User: The target is a putative two-component sensor histidine kinase from Rhodocyclales bacteria.

Target sequence: MRILVIDDDVDGADALAALLTQSGHDVEVAYEGSQALGLSFAAEAAIVDLTMPAMDGFEVARRLRQAYGASLRLIAFSGHDDDVTKRRVKVDFDGYLRKPASLADIYKALQR

Starting nanobody, numbered sequentially along its chain: EVQLVESGGGLVQAGGSLRLSCVASGITIEDNRMAWYRQPPGNERDWVATIIEDLTSYADSVKGRFTVSRDNAKNTLYLQMNSLEPEDTATYYCWDFDNRIWGQGTLVTVSS

A model of the two together, with the target as the first chain:
Amino acid sequence: MRILVIDDDVDGADALAALLTQSGHDVEVAYEGSQALGLSFAAEAAIVDLTMPAMDGFEVARRLRQAYGASLRLIAFSGHDDDVTKRRVKVDFDGYLRKPASLADIYKALQR
Amino acid sequence: EVQLVESGGGLVQAGGSLRLSCVASGITIEDNRMAWYRQPPGNERDWVATIIEDLTSYADSVKGRFTVSRDNAKNTLYLQMNSLEPEDTATYYCWDFDNRIWGQGTLVTVSS
Repeated sequence: MRILVIDDDVDGADALAALLTQSGHDVEVAYEGSQALGLSFAAEAAIVDLTMPAMDGFEVARRLRQAYGASLRLIAFSGHDDDVTKRRVKVDFDGYLRKPASLADIYKALQR
Repeated sequence: EVQLVESGGGLVQAGGSLRLSCVASGITIEDNRMAWYRQPPGNERDWVATIIEDLTSYADSVKGRFTVSRDNAKNTLYLQMNSLEPEDTATYYCWDFDNRIWGQGTLVTVSS
């Protein structure tokens, strides 16, 4: 599937992209929200870091929803596990991954 | 049979208001993530608003003018549209993320 990885942690984003590419996915990486929104990549799923300094992941998710529509699967990726974050994720995202995530967890989140 | 049926569309002057309804049958929408989309003539469907529980999220173009809500007793989703502009002219659809079904749509025409 075509997957967009959005995370300001360059090493983490590149590692995730490498794992997904080895699994047979087409992966694009963006290290900030504005870069992600400027790509002409026909993503079927996006894994979005919530704690990016320049643009928060919730804003990125809303704008991706506007650009890609209902079919895009949006997955939040966060080191936070507080109840406020988890509730807010429910409205803008289709799934949630806590950092660090196993490959099995990532595959489960990408599926329906 | 599972259905979403929109109503309340029509012709309205710019600056006016309309309230759209989406009645669900065959499912209960109380706990579901529900959304409104719109399709302007000759364009793709654009996301408008999402609601789950007491949480809402809006596209930038409608924020402050549109309000999504629901009445669980009537199994009905609403979109209150205020300060309508000609650019709001579209067929409006409700969407259930959990069941992955579309309504049939209701046409809104905003004239100057």

Expert: All structures and binding effects here are computed rather than measured, so they could be mistaken.

User: In the first trial, is the R33K/N99T version a better binder than the starting design?

Expert: Yes, it is predicted to be better, and becomes the parent, the design that further replacements build on. Binder R33 in CDR1 pairs with target D94 but sits near the positive target R65. Lysine avoids that repulsion and hydrogen-bonds to the target backbone at K90 as well as F93, which may explain the gain. Binder position 99 makes no lasting contact either way.

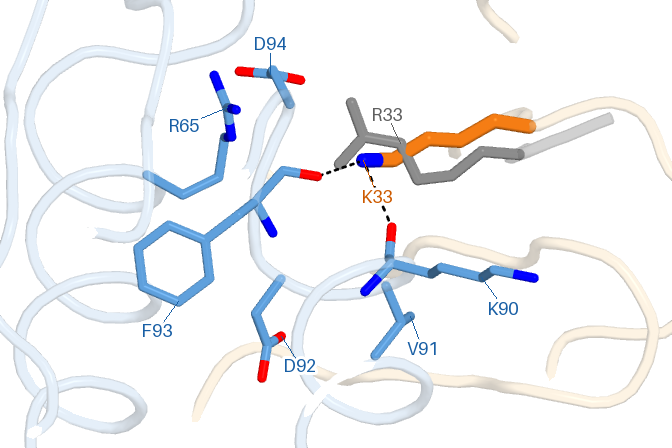
R33K beside target R65, K90, F93 and D94, with the old side chain gray, the new one orange and target residues blue. The close-ups each come from a single predicted structure, whose polar contacts are dashed; the text goes by what most predictions agree on, which may be fewer bonds.

User: Is E53D/F97S likely to harm binding?

Expert: No, it is predicted to help, and both replacements enter the parent. Binder D53 in CDR2 keeps the salt bridge to target K90 with a shorter side chain. In CDR3, F97 only grazes target D94, and serine loses that touch. These contacts do not explain the gain.

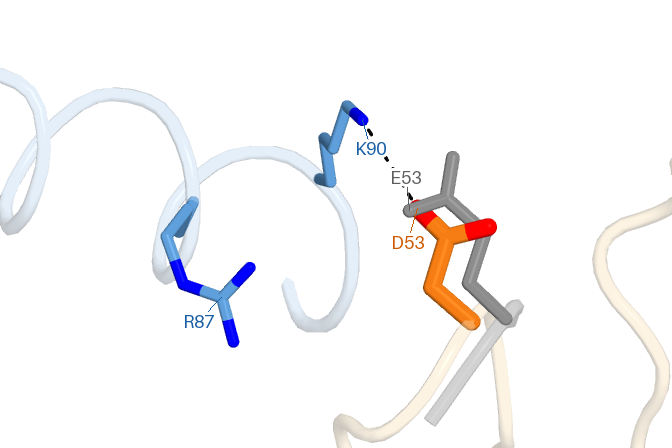
E53D beside target R87 and K90.

User: After K33H/A59N, how well does this binder bind?

Expert: Far less well in the prediction, so the parent stays. No reliable bound arrangement emerges. In the parent, K33 bonds to the target backbone and pairs with target D94, while A59 rests against target Q66. A shorter, mostly neutral histidine may be unable to stand in for lysine, though either replacement could contribute.

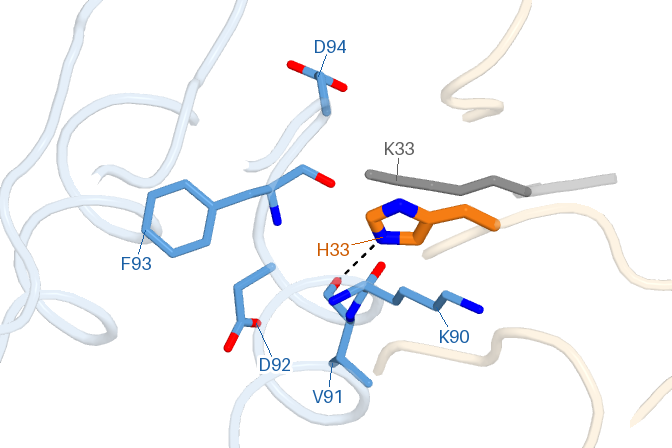
K33H beside target K90, F93 and D94.

User: Is the S57E/R100T version a better binder than the parent?

Expert: No, it is predicted to be poorer. Binder S57 hydrogen-bonds to target D92. Glutamate gains a salt bridge to target R62 but puts negative charge beside D92, plausibly a bad trade. Binder T100 removes a repulsion with target R112, along with most of the packing there.

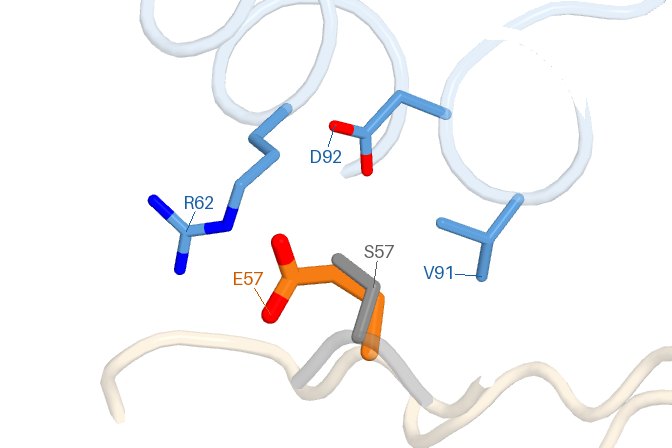
S57E beside target R62, V91 and D92.

User: Is M34L/I52A likely to harm binding?

Expert: No, a benefit is predicted, and this becomes the parent. Binder A52 still lies against target K90 and V91. Target R88 gains packing from binder L55 and a backbone hydrogen bond from T56, although binder S57 loses its packing against V91. The smaller alanine may let CDR2 settle differently. Binder position 34 has no stable target contact, but could act indirectly.

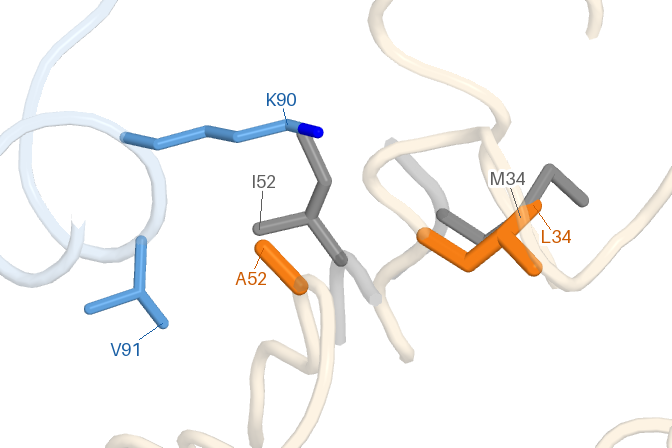
I52A and M34L, with target K90 and V91.

User: After S57W/Y58D, how well does it bind?

Expert: Much less well, by prediction, and the binder cannot be placed with confidence. Tryptophan probably crowds the spot where the small binder S57 bonds to target D92. Binder Y58 only brushes target Q66, but losing its ring could also matter.

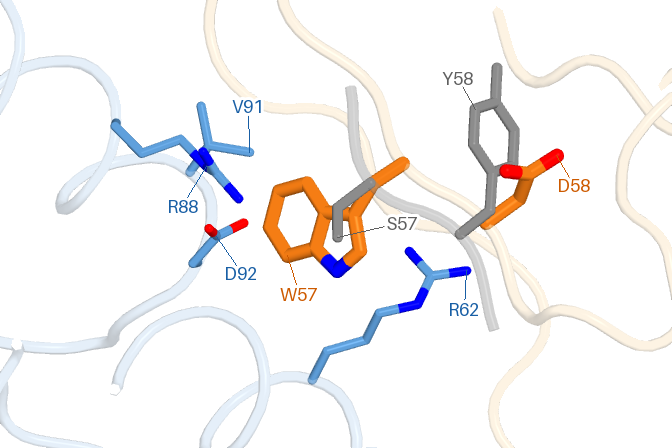
S57W and Y58D, with target R62, R88, V91 and D92.

User: Is the N32H/L55V version better than the parent?

Expert: No, they are predicted to be on par, and the parent stays. Binder V55 keeps leucine's packing against target R87 and V91 but not R88, and binder D60 stops packing against target Q66. Binder position 32 makes no persistent contact. A smaller hydrophobic side chain seems adequate at 55.

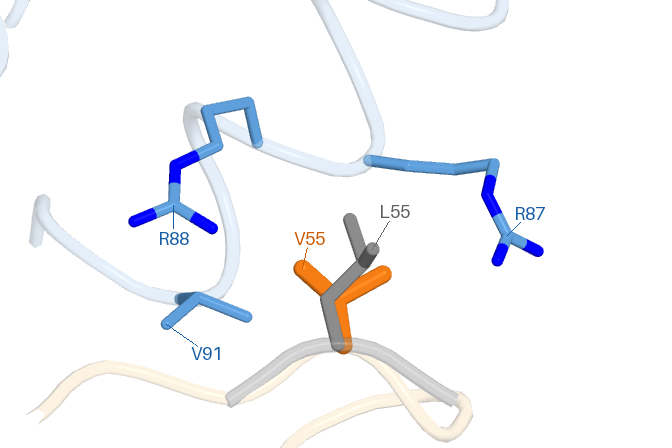
L55V beside target R87, R88 and V91.

User: Is D54G/S57R likely to harm binding?

Expert: Yes, severe harm is predicted. Binder G54 gives up the salt bridge to target R87. Binder R57 forms one with target D92, but lies near the positive target R62 and R88. Binder D53 gains a backbone bond to R87, while T56 loses its own to R88. Making CDR2 more positive probably suits this arginine-rich surface badly.

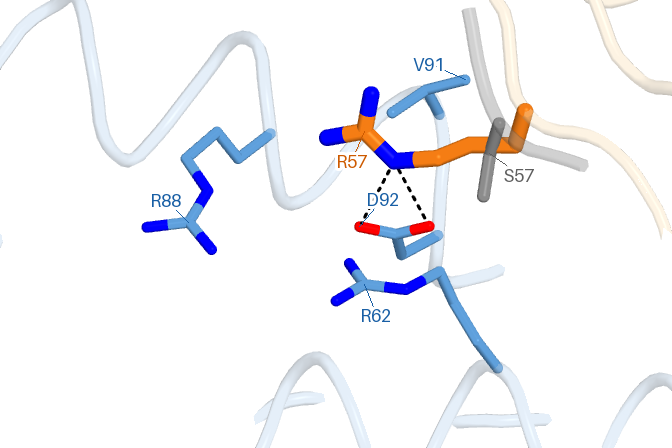
S57R beside target R62, R88, V91 and D92.

User: After D53Q/A59N, how well does it bind?

Expert: It is expected to bind less well. Neutral Q53 loses the salt bridge to target K90, a plausible cost. Binder N59 still meets target Q66, and binder Y58 and D60 gain bonds to target R62, but T56 loses its bond to target R88. Since N59 permits a defined complex here, histidine looks the likelier problem in K33H/A59N.

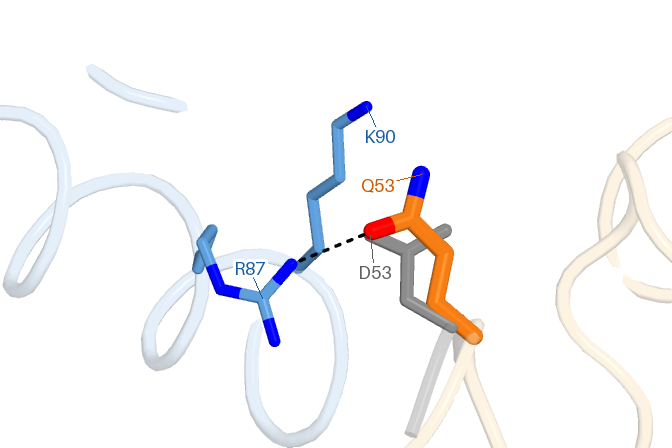
D53Q beside target R87 and K90.

User: Is the T50W/D54W version better than the parent?

Expert: No, it is predicted to be far poorer, with no trustworthy model of the complex. In the parent, T50 sits against target V91 and D54 pairs with target R87. Two bulky rings may overfill this region while removing a useful charge.

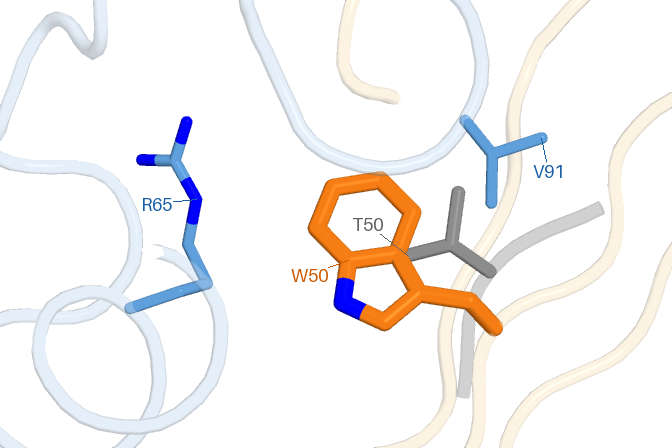
T50W beside target R65 and V91.

User: Is K33R/A52V likely to harm binding?

Expert: Yes, it is predicted to be harmful. Binder R33 keeps the salt bridge to target D94 but again approaches the positive target R65. Binder V52 still touches target K90 and V91, yet L55 and T56 lose their hold on target R88. Both replacements move back toward the starting design, so repulsion and bulk may each contribute.

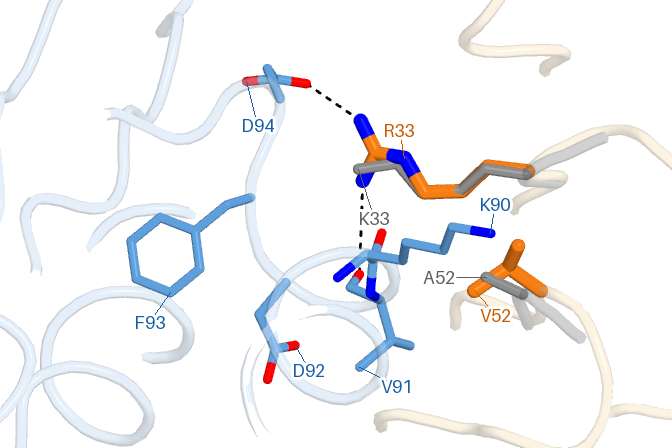
K33R and A52V, with target K90, V91, F93 and D94.

User: After D54Y/A59N, how well does it bind?

Expert: Less well than the parent, in the prediction. Binder Y54 leans on target R87 without aspartate's charge pairing. Binder N59 stays against target Q66, and again Y58 and D60 gain bonds to target R62 while T56 loses target R88. Binder R100 also nears the like-charged target R73. The new bonds apparently cannot cover the losses.

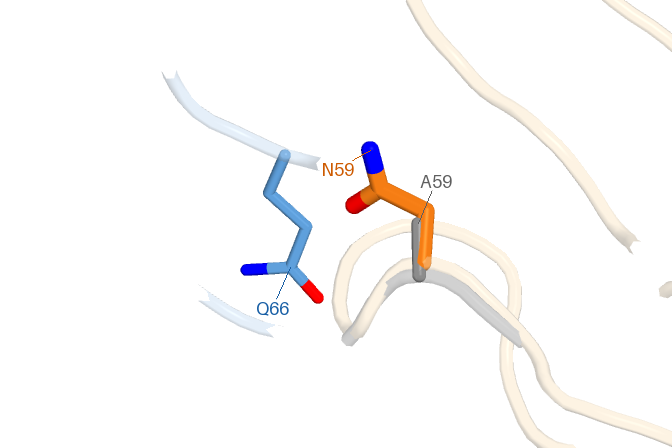
A59N beside target Q66.

User: Is the A52F/A59M version better than the parent?

Expert: No, its computed binding is poorer. The larger side chains keep the alanines' partners: target K90 and V91 for F52, and target Q66 for M59. However, binder D53 switches its salt bridge from target K90 to R87, L55 leaves target R88, and D60 loses a backbone bond to Q66. Added bulk seems to displace neighboring contacts.

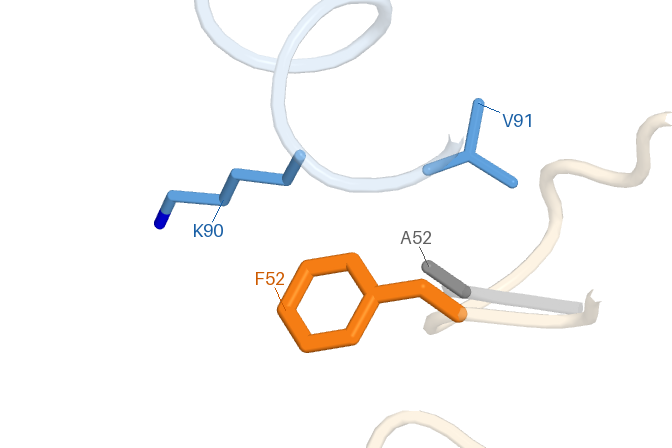
A52F beside target K90 and V91.

User: Is D54Y/R100E likely to harm binding?

Expert: Yes, harm is expected. Binder E100 gains a salt bridge to target R112, while Y54 exchanges the salt bridge to target R87 for a hydrogen bond and packing. Binder T56 again loses target R88 as Y58 and D60 engage target R62. Both trials containing D54Y fare worse, suggesting that the charge matters, though neither isolates it.

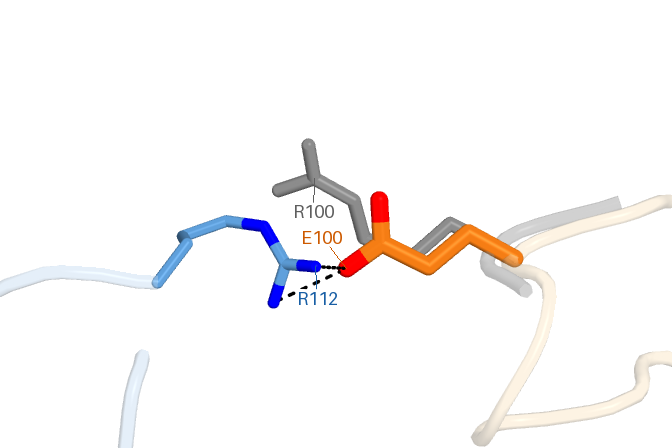
R100E beside target R112.

User: After D31N/S57A, how well does it bind?

Expert: Its predicted binding is weaker. Binder N31 gains a backbone hydrogen bond to target K90, but A57 lacks the hydroxyl that bonds to target D92 and only skims the surface. Small size alone appears insufficient at 57.

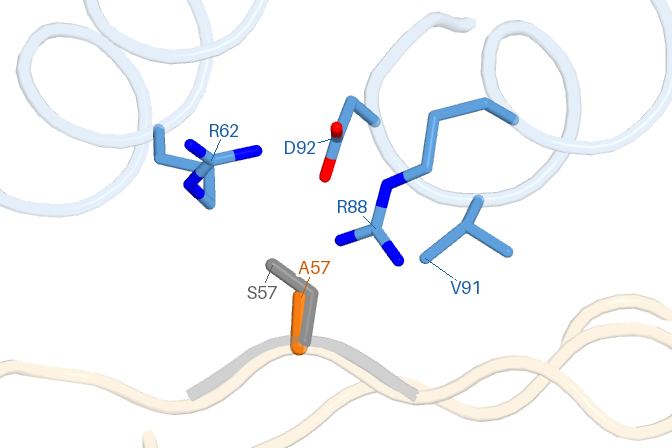
S57A beside target R62, R88, V91 and D92.

User: Is the L55V/T99N version better than the parent?

Expert: No, they are modelled as about equal, so the parent is kept. Binder V55 again holds target R87 and V91. Its contact with target R88 and that of T56 disappear, while binder D53 and S57 gain packing against target K90 and V91, respectively. Restoring binder N99 adds no stable contact, hinting that R33K drove the first trial's gain.

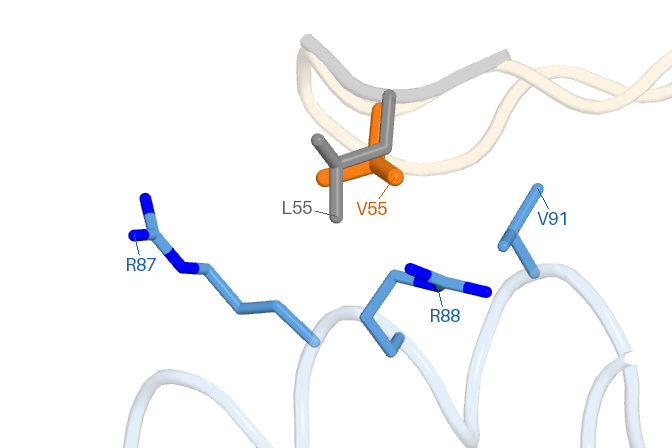
L55V beside target R87, R88 and V91.

User: Is D53A/Y58R likely to harm binding?

Expert: Yes, a loss is predicted. Binder A53 cannot pair with target K90, and R58 only grazes target R62 and Q66. Binder D60 gains a salt bridge to R62, apparently too little compensation. As with D53Q, the missing negative charge is a plausible cause.

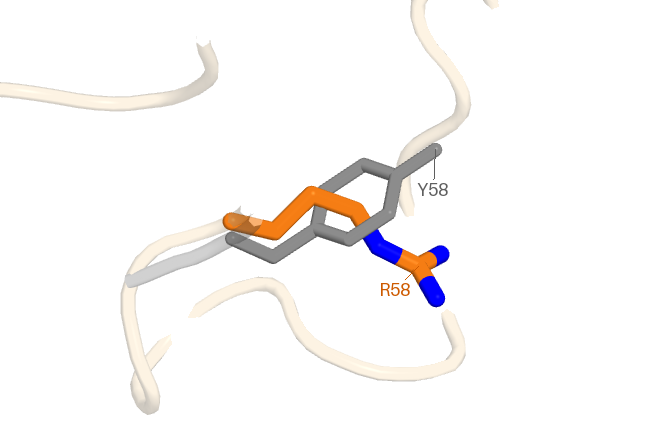
Y58R, with no target residue near enough to be drawn.

User: After K33Y/D53Y, how well does it bind?

Expert: It is predicted to bind far less well, and its placement on the target is uncertain. The replacements remove the charges that pair binder K33 with target D94 and binder D53 with target K90. Neutral, bulky tyrosines probably suit these sites poorly.

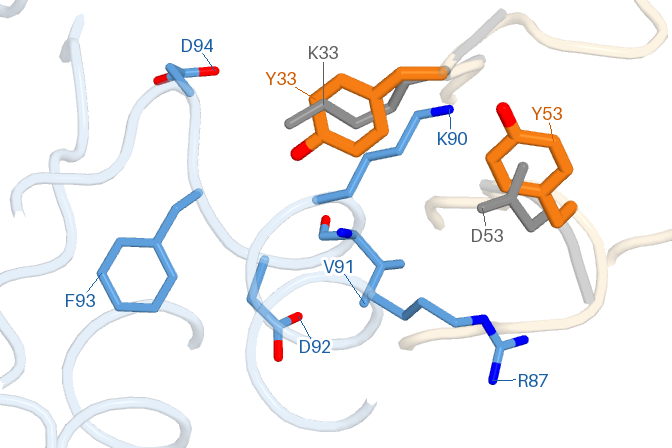
K33Y and D53Y laid onto the parent's pose, with target R87, K90, F93 and D94.

User: Is the D54R/S57G version better than the parent?

Expert: No, it is predicted to be much poorer. Binder R54 reverses the charge that paired with target R87 and finds no lasting partner. Binder G57 loses the hydrogen bond to target D92 and may loosen the loop. Both losses probably contribute.

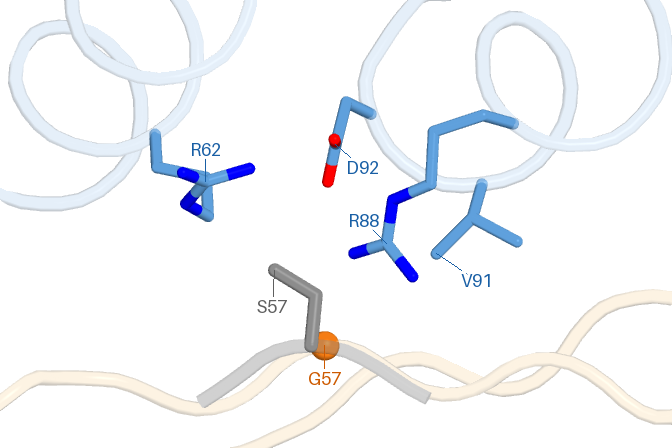
S57G beside target R62, R88, V91 and D92.

User: Which design is best overall, and what does this target want from a binder?

Expert: The best carries R33K/M34L/I52A/E53D/F97S/N99T. It is predicted to bind far better than the start, with a confidently modelled interface.

Its sequence: EVQLVESGGGLVQAGGSLRLSCVASGITIEDNKLAWYRQPPGNERDWVATIADDLTSYADSVKGRFTVSRDNAKNTLYLQMNSLEPEDTATYYCWDSDTRIWGQGTLVTVSS

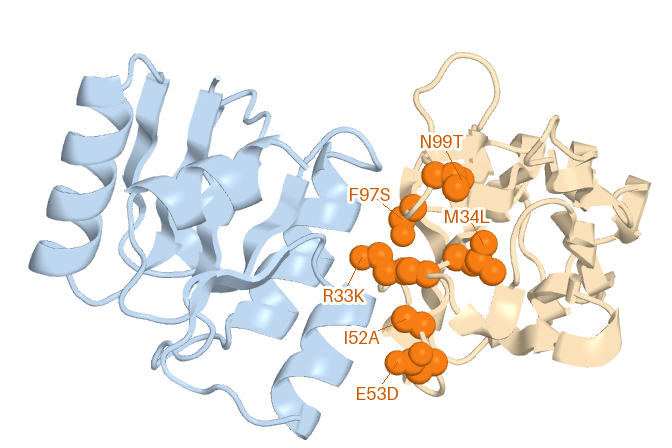
The whole final complex, with the target pale blue, the binder pale orange and side chains that differ from the start as orange spheres.

The predictions favor a compact, acidic CDR2 against the target helix spanning R87 to D92. Binder D53 and D54 pair with target K90 and R87, while the small hydroxyl side chain of S57 bonds to target D92. Binder T50, a small A52 and either leucine or valine at 55 gather around target V91.

In CDR1, lysine is favored at 33, where it reaches target D94 and the backbone of K90 and F93. Binder A59 and D60 meet target Q66. The binder's framework adds aromatic packing that no trial varies: W47 against target R62, R65 and Q66, and Y37 and W102 around target A70.

The predictions disfavor removing the acids at binder 53 and 54, replacing K33 or S57, and adding bulk at 50, 52 or 59, even when a new salt bridge appears elsewhere. Because the replacements come in pairs, these preferences for individual positions remain inferences.